# Side-chain swaps in an antibody Fv modelled against a DUF1871 protein

The target was a DUF1871 domain-containing protein from Bacillales, possibly one domain of a longer chain. The site was largely helical, with nonpolar patches among charged and polar side chains. Complexes were modelled and binding outcomes predicted from them, so nothing here was measured.

Target sequence: MVKKIVNDWDPVGLLPSAPDDEYEFEITRIVSLLSNVDSVNTLSDGIAQIFTKAFDWSFSLEECLPVARIIWAETKQKK

Starting Fv: VH: QVQLLESGGKLVKPGGSLRLSCAASGFTFSDSEMIWIRQAPGKGLEWISYISDDGNLKIYADSLMGRFTISRDNAKNSLYLQMNSLRTEDTAVYYCARLGDSYDSDTGTYSLFHHWGQGTLVTVSS VL: DIVMTQSPLSLPVTPGEPASISCRSSQSVALTPDINFLEWYLQKPGQSPQLLIYLASNRYSGVPDRFSGSGSGTDFTLKISRVEAEDAGVYYCMQLFKFPYTFGGGTKVEIK

Backbone model:
Amino acid sequence: MVKKIVNDWDPVGLLPSAPDDEYEFEITRIVSLLSNVDSVNTLSDGIAQIFTKAFDWSFSLEECLPVARIIWAETKQKK
Amino acid sequence: QVQLLESGGKLVKPGGSLRLSCAASGFTFSDSEMIWIRQAPGKGLEWISYISDDGNLKIYADSLMGRFTISRDNAKNSLYLQMNSLRTEDTAVYYCARLGDSYDSDTGTYSLFHHWGQGTLVTVSS
Amino acid sequence: DIVMTQSPLSLPVTPGEPASISCRSSQSVALTPDINFLEWYLQKPGQSPQLLIYLASNRYSGVPDRFSGSGSGTDFTLKISRVEAEDAGVYYCMQLFKFPYTFGGGTKVEIK
């Protein structure tokens, strides 16, 4: 599930001390993105853009590639 | 089932050029990230290049000093490595490998793993 | 760059005895506490490397259950519960978390 993966990833370090819904906006955008991407590379770029916009922090495509791989594989397993 | 077959390795002189190919079968090539790895005689393994599934991200080891170019043709299920300005230290067996995602329906588990080819020997010698 | 350090460099083993190989990374290769981008390979003499373990602890299809992987973050271990003659070769760990992807220097397992 995308929520579990993103919360466990916790790239900004929020969740030990914050509610588990701190990433809900980003999770919703990623779920929406999944229906529109054809490659893990495009998914990774989309995740990077979502998180860069959401936080005062630059995320790169390469940095997001590991989490994109896991999310992508979950999506393909359900098909 | 999954097969990766490297070809094009041969003896070349220093300063020469060579193009390696990797033919893929038994999986959806266009869904797989691909890498090249090499192994000099008697030495360990060295990752040298990566290409994304759509071909739009290409990454190289710094040791290549910009001399190699990775590419793919998803319509032909083929991966390539163009090697220019070859040096004696480029002598190695070159492997292609896929980073594959698969679902094992028998165990209900996700996996992320590499398949490797058999390798092709490049010798750079005067 | 993430440096992968294997120990021991050479491991002579009596058939039927256990073996343990360590791999340590200079930086974490964990995406999450449970997801570690670390693989183990065996290269038998004269062959290409073959995958044994992916994501630190998952056996690849067809790999005997005497092989197991464990660890997280920066410290990883490959164990062989009862070494057989066919297990001889060089074992490598590899991280695929951050570019450049890097291998350990290898551990040569010899059957004595």
């Amino acid at each position: 599930m995308v929520k579990k993966i993103v919360n466990d990833w916790d790239p900004v370090g929020l969740l030990p001390s914050a509610p588990d819904d701190e990433y809900e906006f980003e999770i919703t955008r990623i779920v929406s993105l999944l229906s529109n991407v054809d490659s893990v590379n495009t998914l990774s770029d989309g995740i990077a853009q979502i998180f860069t916009k959401a936080f005062d922090w630059s995320f790169s495509l390469e940095e997001c590639l590991p989490v994109a791989r896991i999310i992508w594989a979950e999506t393909k397993q359900k098909k | 089932q999954v097969q990766l077959l490297e070809s094009g390795g041969k003896l070349v002189k220093p300063g020469g050029s060579l193009r390696l190919s990797c033919a893929a079968s038994g999986f959806t090539f266009s869904d797989s990230e691909m890498i090249w790895i090499r192994q000099a005689p008697g030495k360990g393994l060295e990752w040298i290049s990566y290409i994304s599934d759509d071909g739009n991200l290409k990454i190289y080891a710094d040791s290549l000093m910009g001399r190699f170019t990775i590419s793919r043709d998803n319509a032909k299920n083929s991966l390539y490595l163009q090697m220019n300005s070859l040096r004696t230290e480029d002598t190695a067996v070159y492997y292609c490998a896929r980073l594959g995602d698969s679902y094992d329906s028998d165990t209900g588990t996700y996996s992320l793993f590499h398949h490797w080819g058999q390798g092709t020997l490049v010798t750079v010698s005067s | 760059d993430i440096v992968m350090t294997q120990s021991p460099l050479s491991l002579p083993v009596t058939p039927g005895e256990p073996a343990s190989i360590s791999c340590r990374s200079s930086q974490s290769v964990a995406l999450t506490p449970d997801i570690n981008f670390l693989e183990w390979y065996l290269q038998k003499p004269g062959q290409s490397p073959q995958l044994l373990i992916y994501l630190a602890s998952n056996r690849y299809s067809g790999v005997p259950d005497r092989f197991s992987g464990s660890g997280s973050g920066t410290d990883f271990t490959l164990k062989i519960s009862r070494v057989e003659a066919e297990d001889a070769g060089v074992y490598y760990c590899m991280q695929l978390f951050k570019f450049p992807y890097t291998f350990g220097g290898g551990t040569k397992v010899e059957i004595k």

Numbering is sequential along each chain. Binder residues are marked VH or VL, and unmarked residues are the target's. Each variant was built on, and compared with, the incumbent, the best design up to that point.

## CDR-L3 and the CDR-H3 loop

Leucine in place of VL Phe99, in CDR-L3, seemed to diminish predicted affinity. The ring had packed against Leu65, which leucine only grazed. Contacts gained by VH Tyr110 with Glu74, including a hydrogen bond, apparently did not compensate.

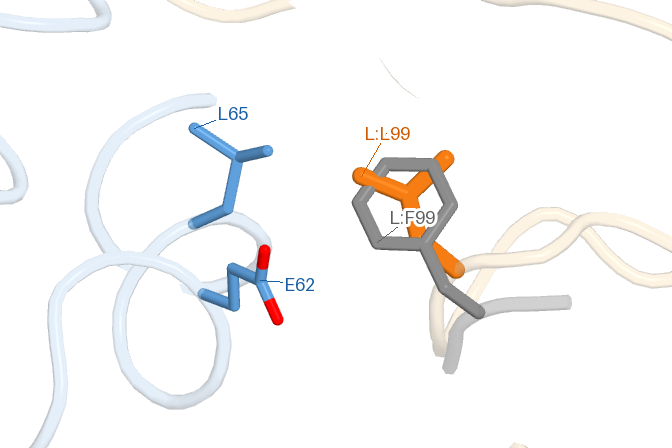
Leucine in place of VL Phe99 is shown with Glu62 and Leu65, the old side chain gray, the new one orange and target residues blue. Here and below, any dashes link polar atoms that lie close in one sampled model; a bond that most other predictions lack is treated as absent in the text.

With lysine in place of VL Phe97 and threonine in place of VL Phe99, both in CDR-L3, predicted binding was on par with the incumbent's. Lysine still lay against Pro66, while threonine exchanged packing on Leu65 for a hydrogen bond to Glu62. VH Tyr103 also reached Glu74. Polar gains may have offset nonpolar losses.

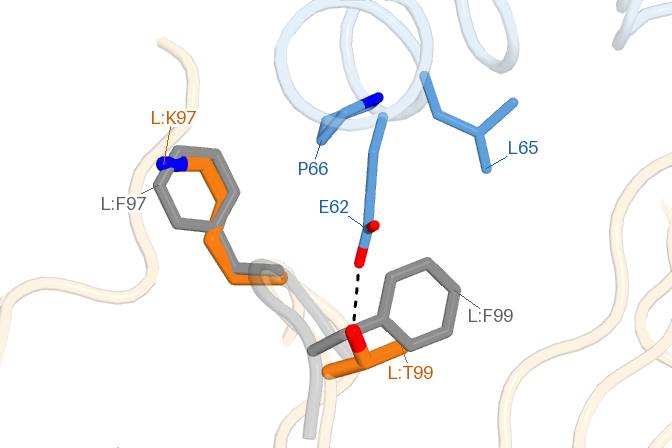
Lysine in place of VL Phe97 and threonine in place of VL Phe99, with Glu62, Leu65 and Pro66.

Glutamate in place of VH Asp106, in CDR-H3, conferred no appreciable change in modelled binding. The charge was conserved, and neither side chain engaged the target steadily.

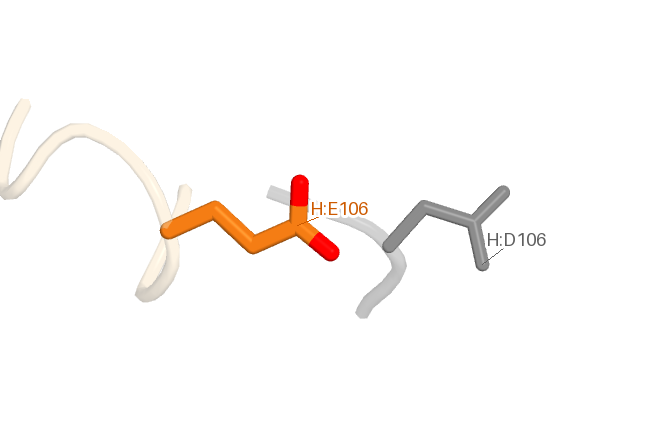
Glutamate in place of VH Asp106, with the old binder laid onto the new pose and no target residue in range.

Where glutamate stood in place of VH Ser111 (CDR-H3) and valine in place of VL Phe37 (CDR-L1), predicted affinity slipped. The complex could not be modelled reliably. Serine had made no lasting contact, whereas the ring had covered Pro66 and Ile70. Lost packing or the added negative charge could have been responsible.

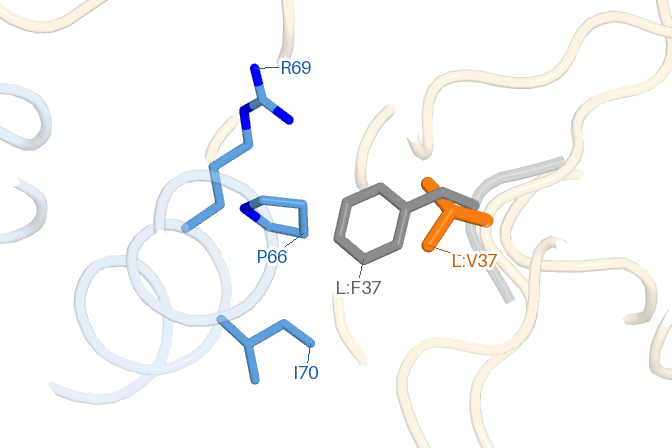
Valine in place of VL Phe37, with Pro66, Arg69 and Ile70.

Lysine in place of VH Ser111, together with tyrosine in place of VL Phe97, was expected to raise affinity. Tyrosine kept an aromatic ring on Pro66, a favorable partner for proline, and VH Tyr103 gained packing on Glu74. Lysine, like serine, had no steady partner, so the contacts explained little. Both swaps were carried forward.

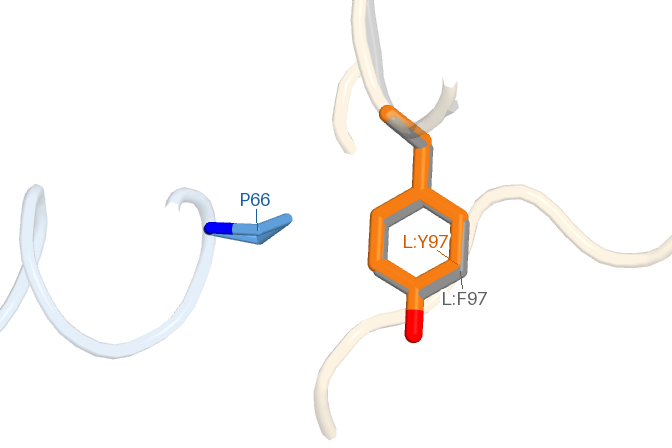
Tyrosine in place of VL Phe97, with Pro66.

## The flank around Asn41, Glu62 and Leu65

Arginine in place of VH Ser52 (CDR-H2), with tyrosine in place of VL Phe99, seemed to diminish predicted affinity greatly. No dependable pose emerged. Serine had sat against Asn41, and phenylalanine against Glu62 and Leu65. Both replacements were larger and may have crowded the interface, but neither was tested alone.

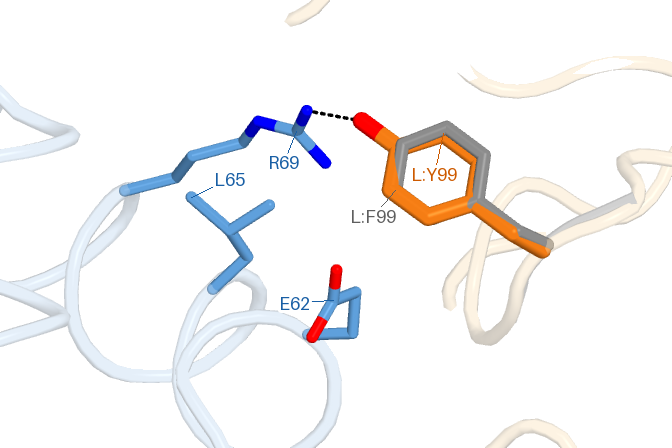
Tyrosine in place of VL Phe99, with Glu62, Leu65 and Arg69.

Leucine in place of VL Phe99 was assessed again, now alongside VH Lys111 and VL Tyr97, and predicted binding was stronger than the incumbent's. Leucine only brushed Glu62 and Leu65, where the ring had packed. Elsewhere, VH Asp31 met Lys76, and VH Asp53 gained packing on Val40 and a hydrogen bond to the Asn41 backbone. The smaller side chain may have let VH settle more closely, though only in this background, since the same swap had earlier been unfavorable. It was carried forward.

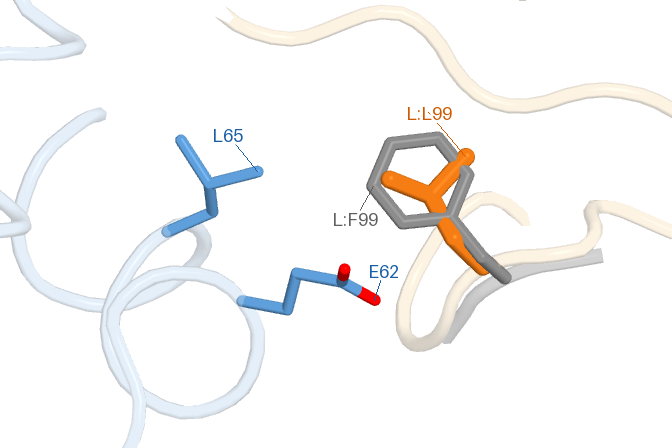
Leucine in place of VL Phe99, with Glu62 and Leu65.

## Around the helix bearing Arg69 and Lys76

Isoleucine in place of VH Asp101 and glutamate in place of VH Ser105, both in CDR-H3, left modelled binding about level with the incumbent's. Aspartate's salt bridge to Lys76 gave way to isoleucine packing on Arg69 and Ala73, and serine's faint contact with Gln77 disappeared. VH Asp31 also lost Lys76, and VH Glu33 lost Val40. Nonpolar burial may have balanced the missing ion pairs. The incumbent was retained.

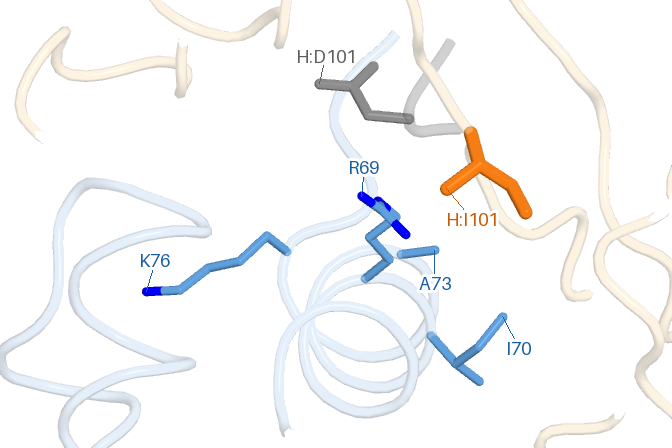
Isoleucine in place of VH Asp101, with Arg69, Ile70, Ala73 and Lys76.

Where serine was restored in place of VH Lys111, predicted affinity fell sharply. Neither residue contacted the target steadily, yet VH Asp53 lost its recent gains at Val40 and Asn41, and VH Tyr103 left Ala73. This reversion isolated lysine's value in this background. It plausibly acted indirectly, through loop shape or charge balance in an acid-rich binding surface.

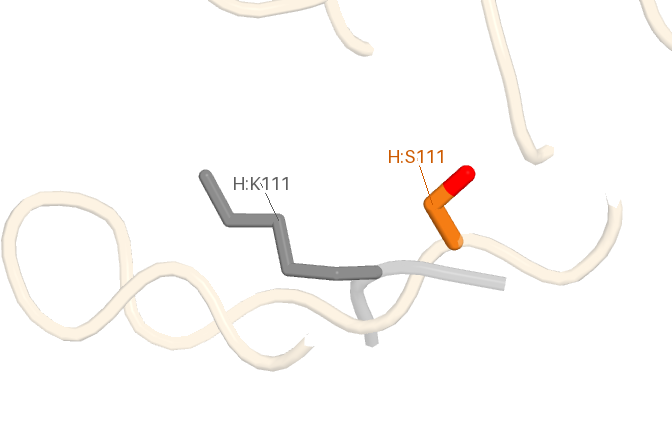
Serine in place of VH Lys111, with no target residue close enough to draw.

Leucine in place of VH Tyr50, in CDR-H2, was expected to lower affinity greatly. Tyrosine had lightly touched Leu65 and Arg69, and leucine skimmed only Arg69. Although VL Leu99 gained packing on Glu62, VH Asp31 lost its salt bridge to Lys76 and VH Glu33 lost Val40. The ring may therefore have supported neighboring loops.

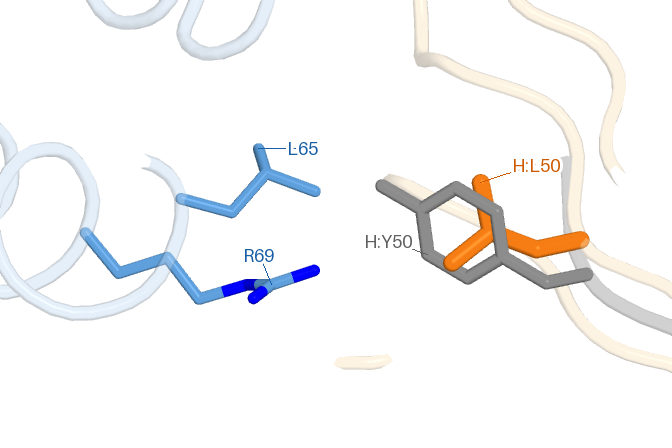
Leucine in place of VH Tyr50, with Leu65 and Arg69.

Aspartate in place of VH Leu112 (CDR-H3), with isoleucine in place of VL Leu31 (CDR-L1), seemed to reduce predicted affinity severely. The variant could not be placed with confidence. VH Leu112 had lain at the edge of Arg69, Ile70 and Ala73, while VL Leu31 had nestled among Trp9, Pro66, Val67 and Ile70. Either a partly buried charge or altered branching could have disturbed this largely nonpolar area.

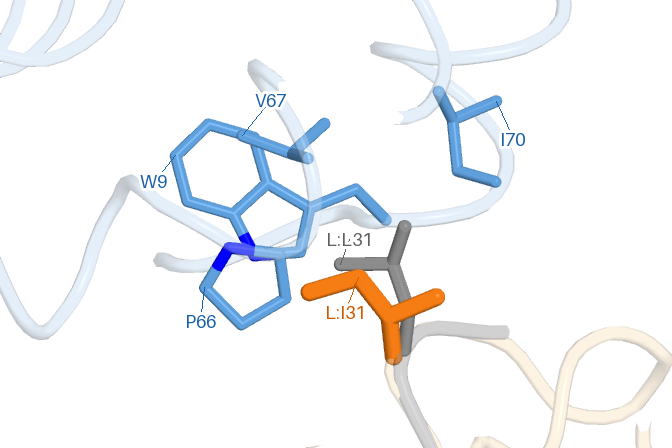
Isoleucine in place of VL Leu31, with Trp9, Pro66, Val67 and Ile70.

## The Ser39 to Asn41 segment and the aromatic and nonpolar contacts

For leucine in place of VH Asp54 (CDR-H2) with phenylalanine in place of VH Leu99 (CDR-H3), predicted binding was far weaker than the incumbent's. The pose was uncertain. Aspartate had hydrogen-bonded to Ser39 and Asn41, which a leucine side chain cannot do. VH Leu99 had rested on Arg69, where a ring may have been too bulky.

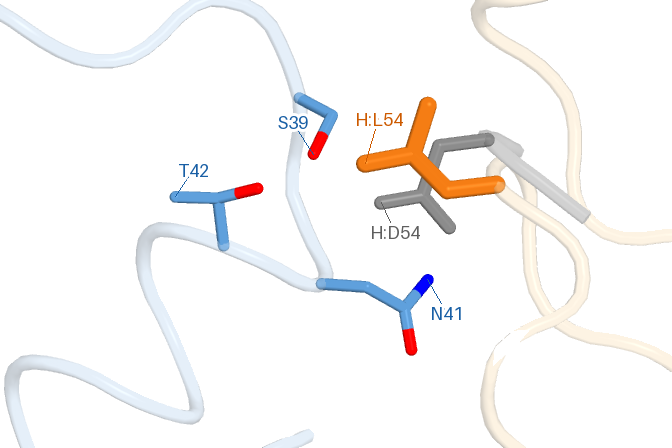
Leucine in place of VH Asp54, with Ser39, Asn41 and Thr42.

Tyrosine in place of VH Asp54, with leucine in place of VL Thr32 (CDR-L1), conferred greatly diminished modelled binding. Again no reliable complex resulted. Threonine had packed against Asp8, a poor neighbor for a wholly nonpolar group. Both variants lacking VH Asp54 suggested that its compact carboxylate mattered, although each included another swap.

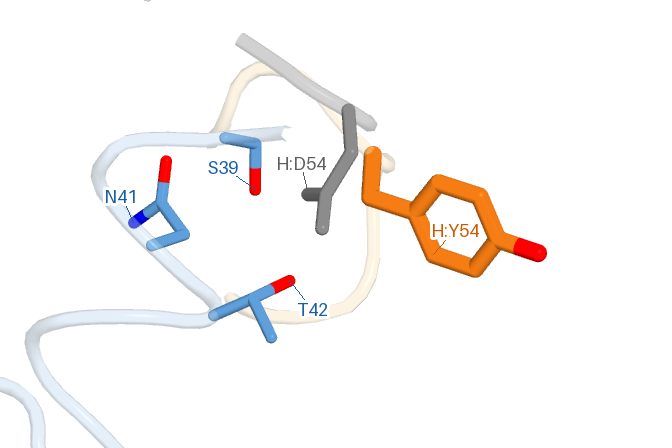
Tyrosine in place of VH Asp54, with Ser39, Asn41 and Thr42.

With tryptophan in place of VH Tyr103, in CDR-H3, predicted affinity dropped steeply. Tyrosine had lain along Ala73, Glu74 and Gln77, whereas tryptophan made only glancing contact with Ala73 and Lys78. VH Glu33 lost packing on Arg69, and VH Asp53 loosened from Val40 and Asn41. The larger ring probably fitted the helix poorly.

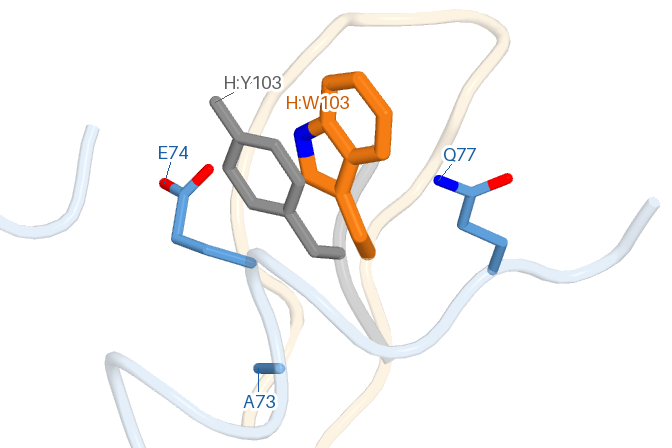
Tryptophan in place of VH Tyr103, with Ala73, Glu74 and Gln77.

Glutamate in place of VH Asp53, in CDR-H2, was expected to lower affinity greatly. It kept contact with Ser39 and the hydrogen bond to the Val40 backbone, but lost packing on Val40 and bonded to Asn41 away from its backbone. VH Tyr50 also bonded to Asn41, while VH Asp31 lost Lys76 and VH Glu33 lost Val40. The extra methylene may have displaced VH.

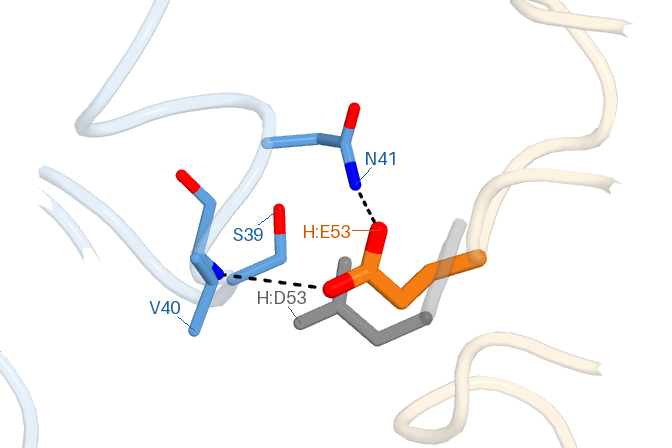
Glutamate in place of VH Asp53, with Ser39, Val40 and Asn41.

Phenylalanine in place of VL Leu31, with histidine in place of VL Tyr101 (CDR-L3), seemed to diminish predicted affinity. Phenylalanine kept leucine's partners and added Ile5. Histidine, however, scarcely reached Arg69, to which tyrosine had hydrogen-bonded, and VH Glu33 lost packing there too. Weaker engagement of Arg69 was a plausible cause, though the swaps were not separated.

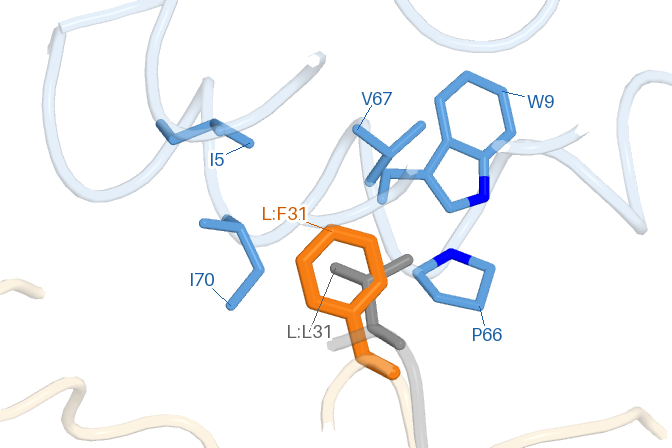
Phenylalanine in place of VL Leu31, with Ile5, Trp9, Pro66, Val67 and Ile70.

## The interface as a whole

The best design carried VH Lys111, VL Tyr97 and VL Leu99. Its predicted binding was far better than that of the starting Fv, and its modelled interface was moderately confident.

Final Fv: VH: QVQLLESGGKLVKPGGSLRLSCAASGFTFSDSEMIWIRQAPGKGLEWISYISDDGNLKIYADSLMGRFTISRDNAKNSLYLQMNSLRTEDTAVYYCARLGDSYDSDTGTYKLFHHWGQGTLVTVSS VL: DIVMTQSPLSLPVTPGEPASISCRSSQSVALTPDINFLEWYLQKPGQSPQLLIYLASNRYSGVPDRFSGSGSGTDFTLKISRVEAEDAGVYYCMQLYKLPYTFGGGTKVEIK

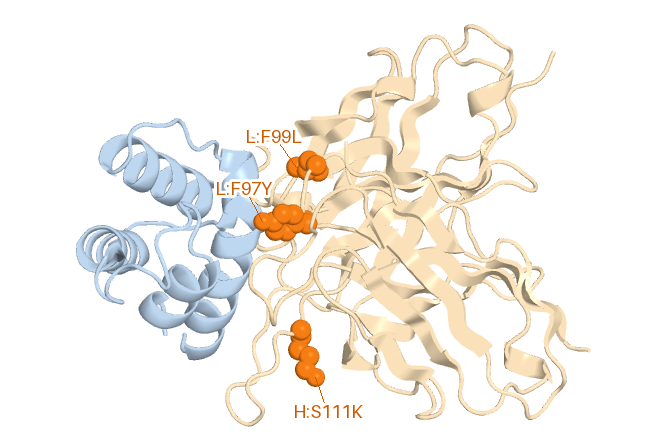
The final complex, with the target pale blue, the binder pale orange and side chains differing from the start as orange spheres.

The predictions favored short acids at VH 53 and 54, hydrogen-bonded to the Ser39 to Asn41 segment. Arg69 was held by a salt bridge from VH Glu33 and hydrogen bonds from VL Tyr101 and the VL Leu96 backbone. The patch of Trp9, Pro66, Val67 and Ile70 suited nonpolar and aromatic cover from VL Leu31, Ile35, Phe37 and Tyr97. VH Tyr103 and Tyr110 lined the helix around Glu74, while the acids pairing with Lys76 appeared more negotiable.

Despite little direct contact, the predictions also favored tyrosine at VH 50, lysine at VH 111 and, once VH Lys111 and VL Tyr97 were present, leucine at VL 99. They argued against lengthening VH Asp53 or enlarging VH Tyr103 and, less certainly because those swaps were paired, against replacing VH Asp54, shrinking VL Phe37 or giving up the hydrogen bond from VL Tyr101 to Arg69.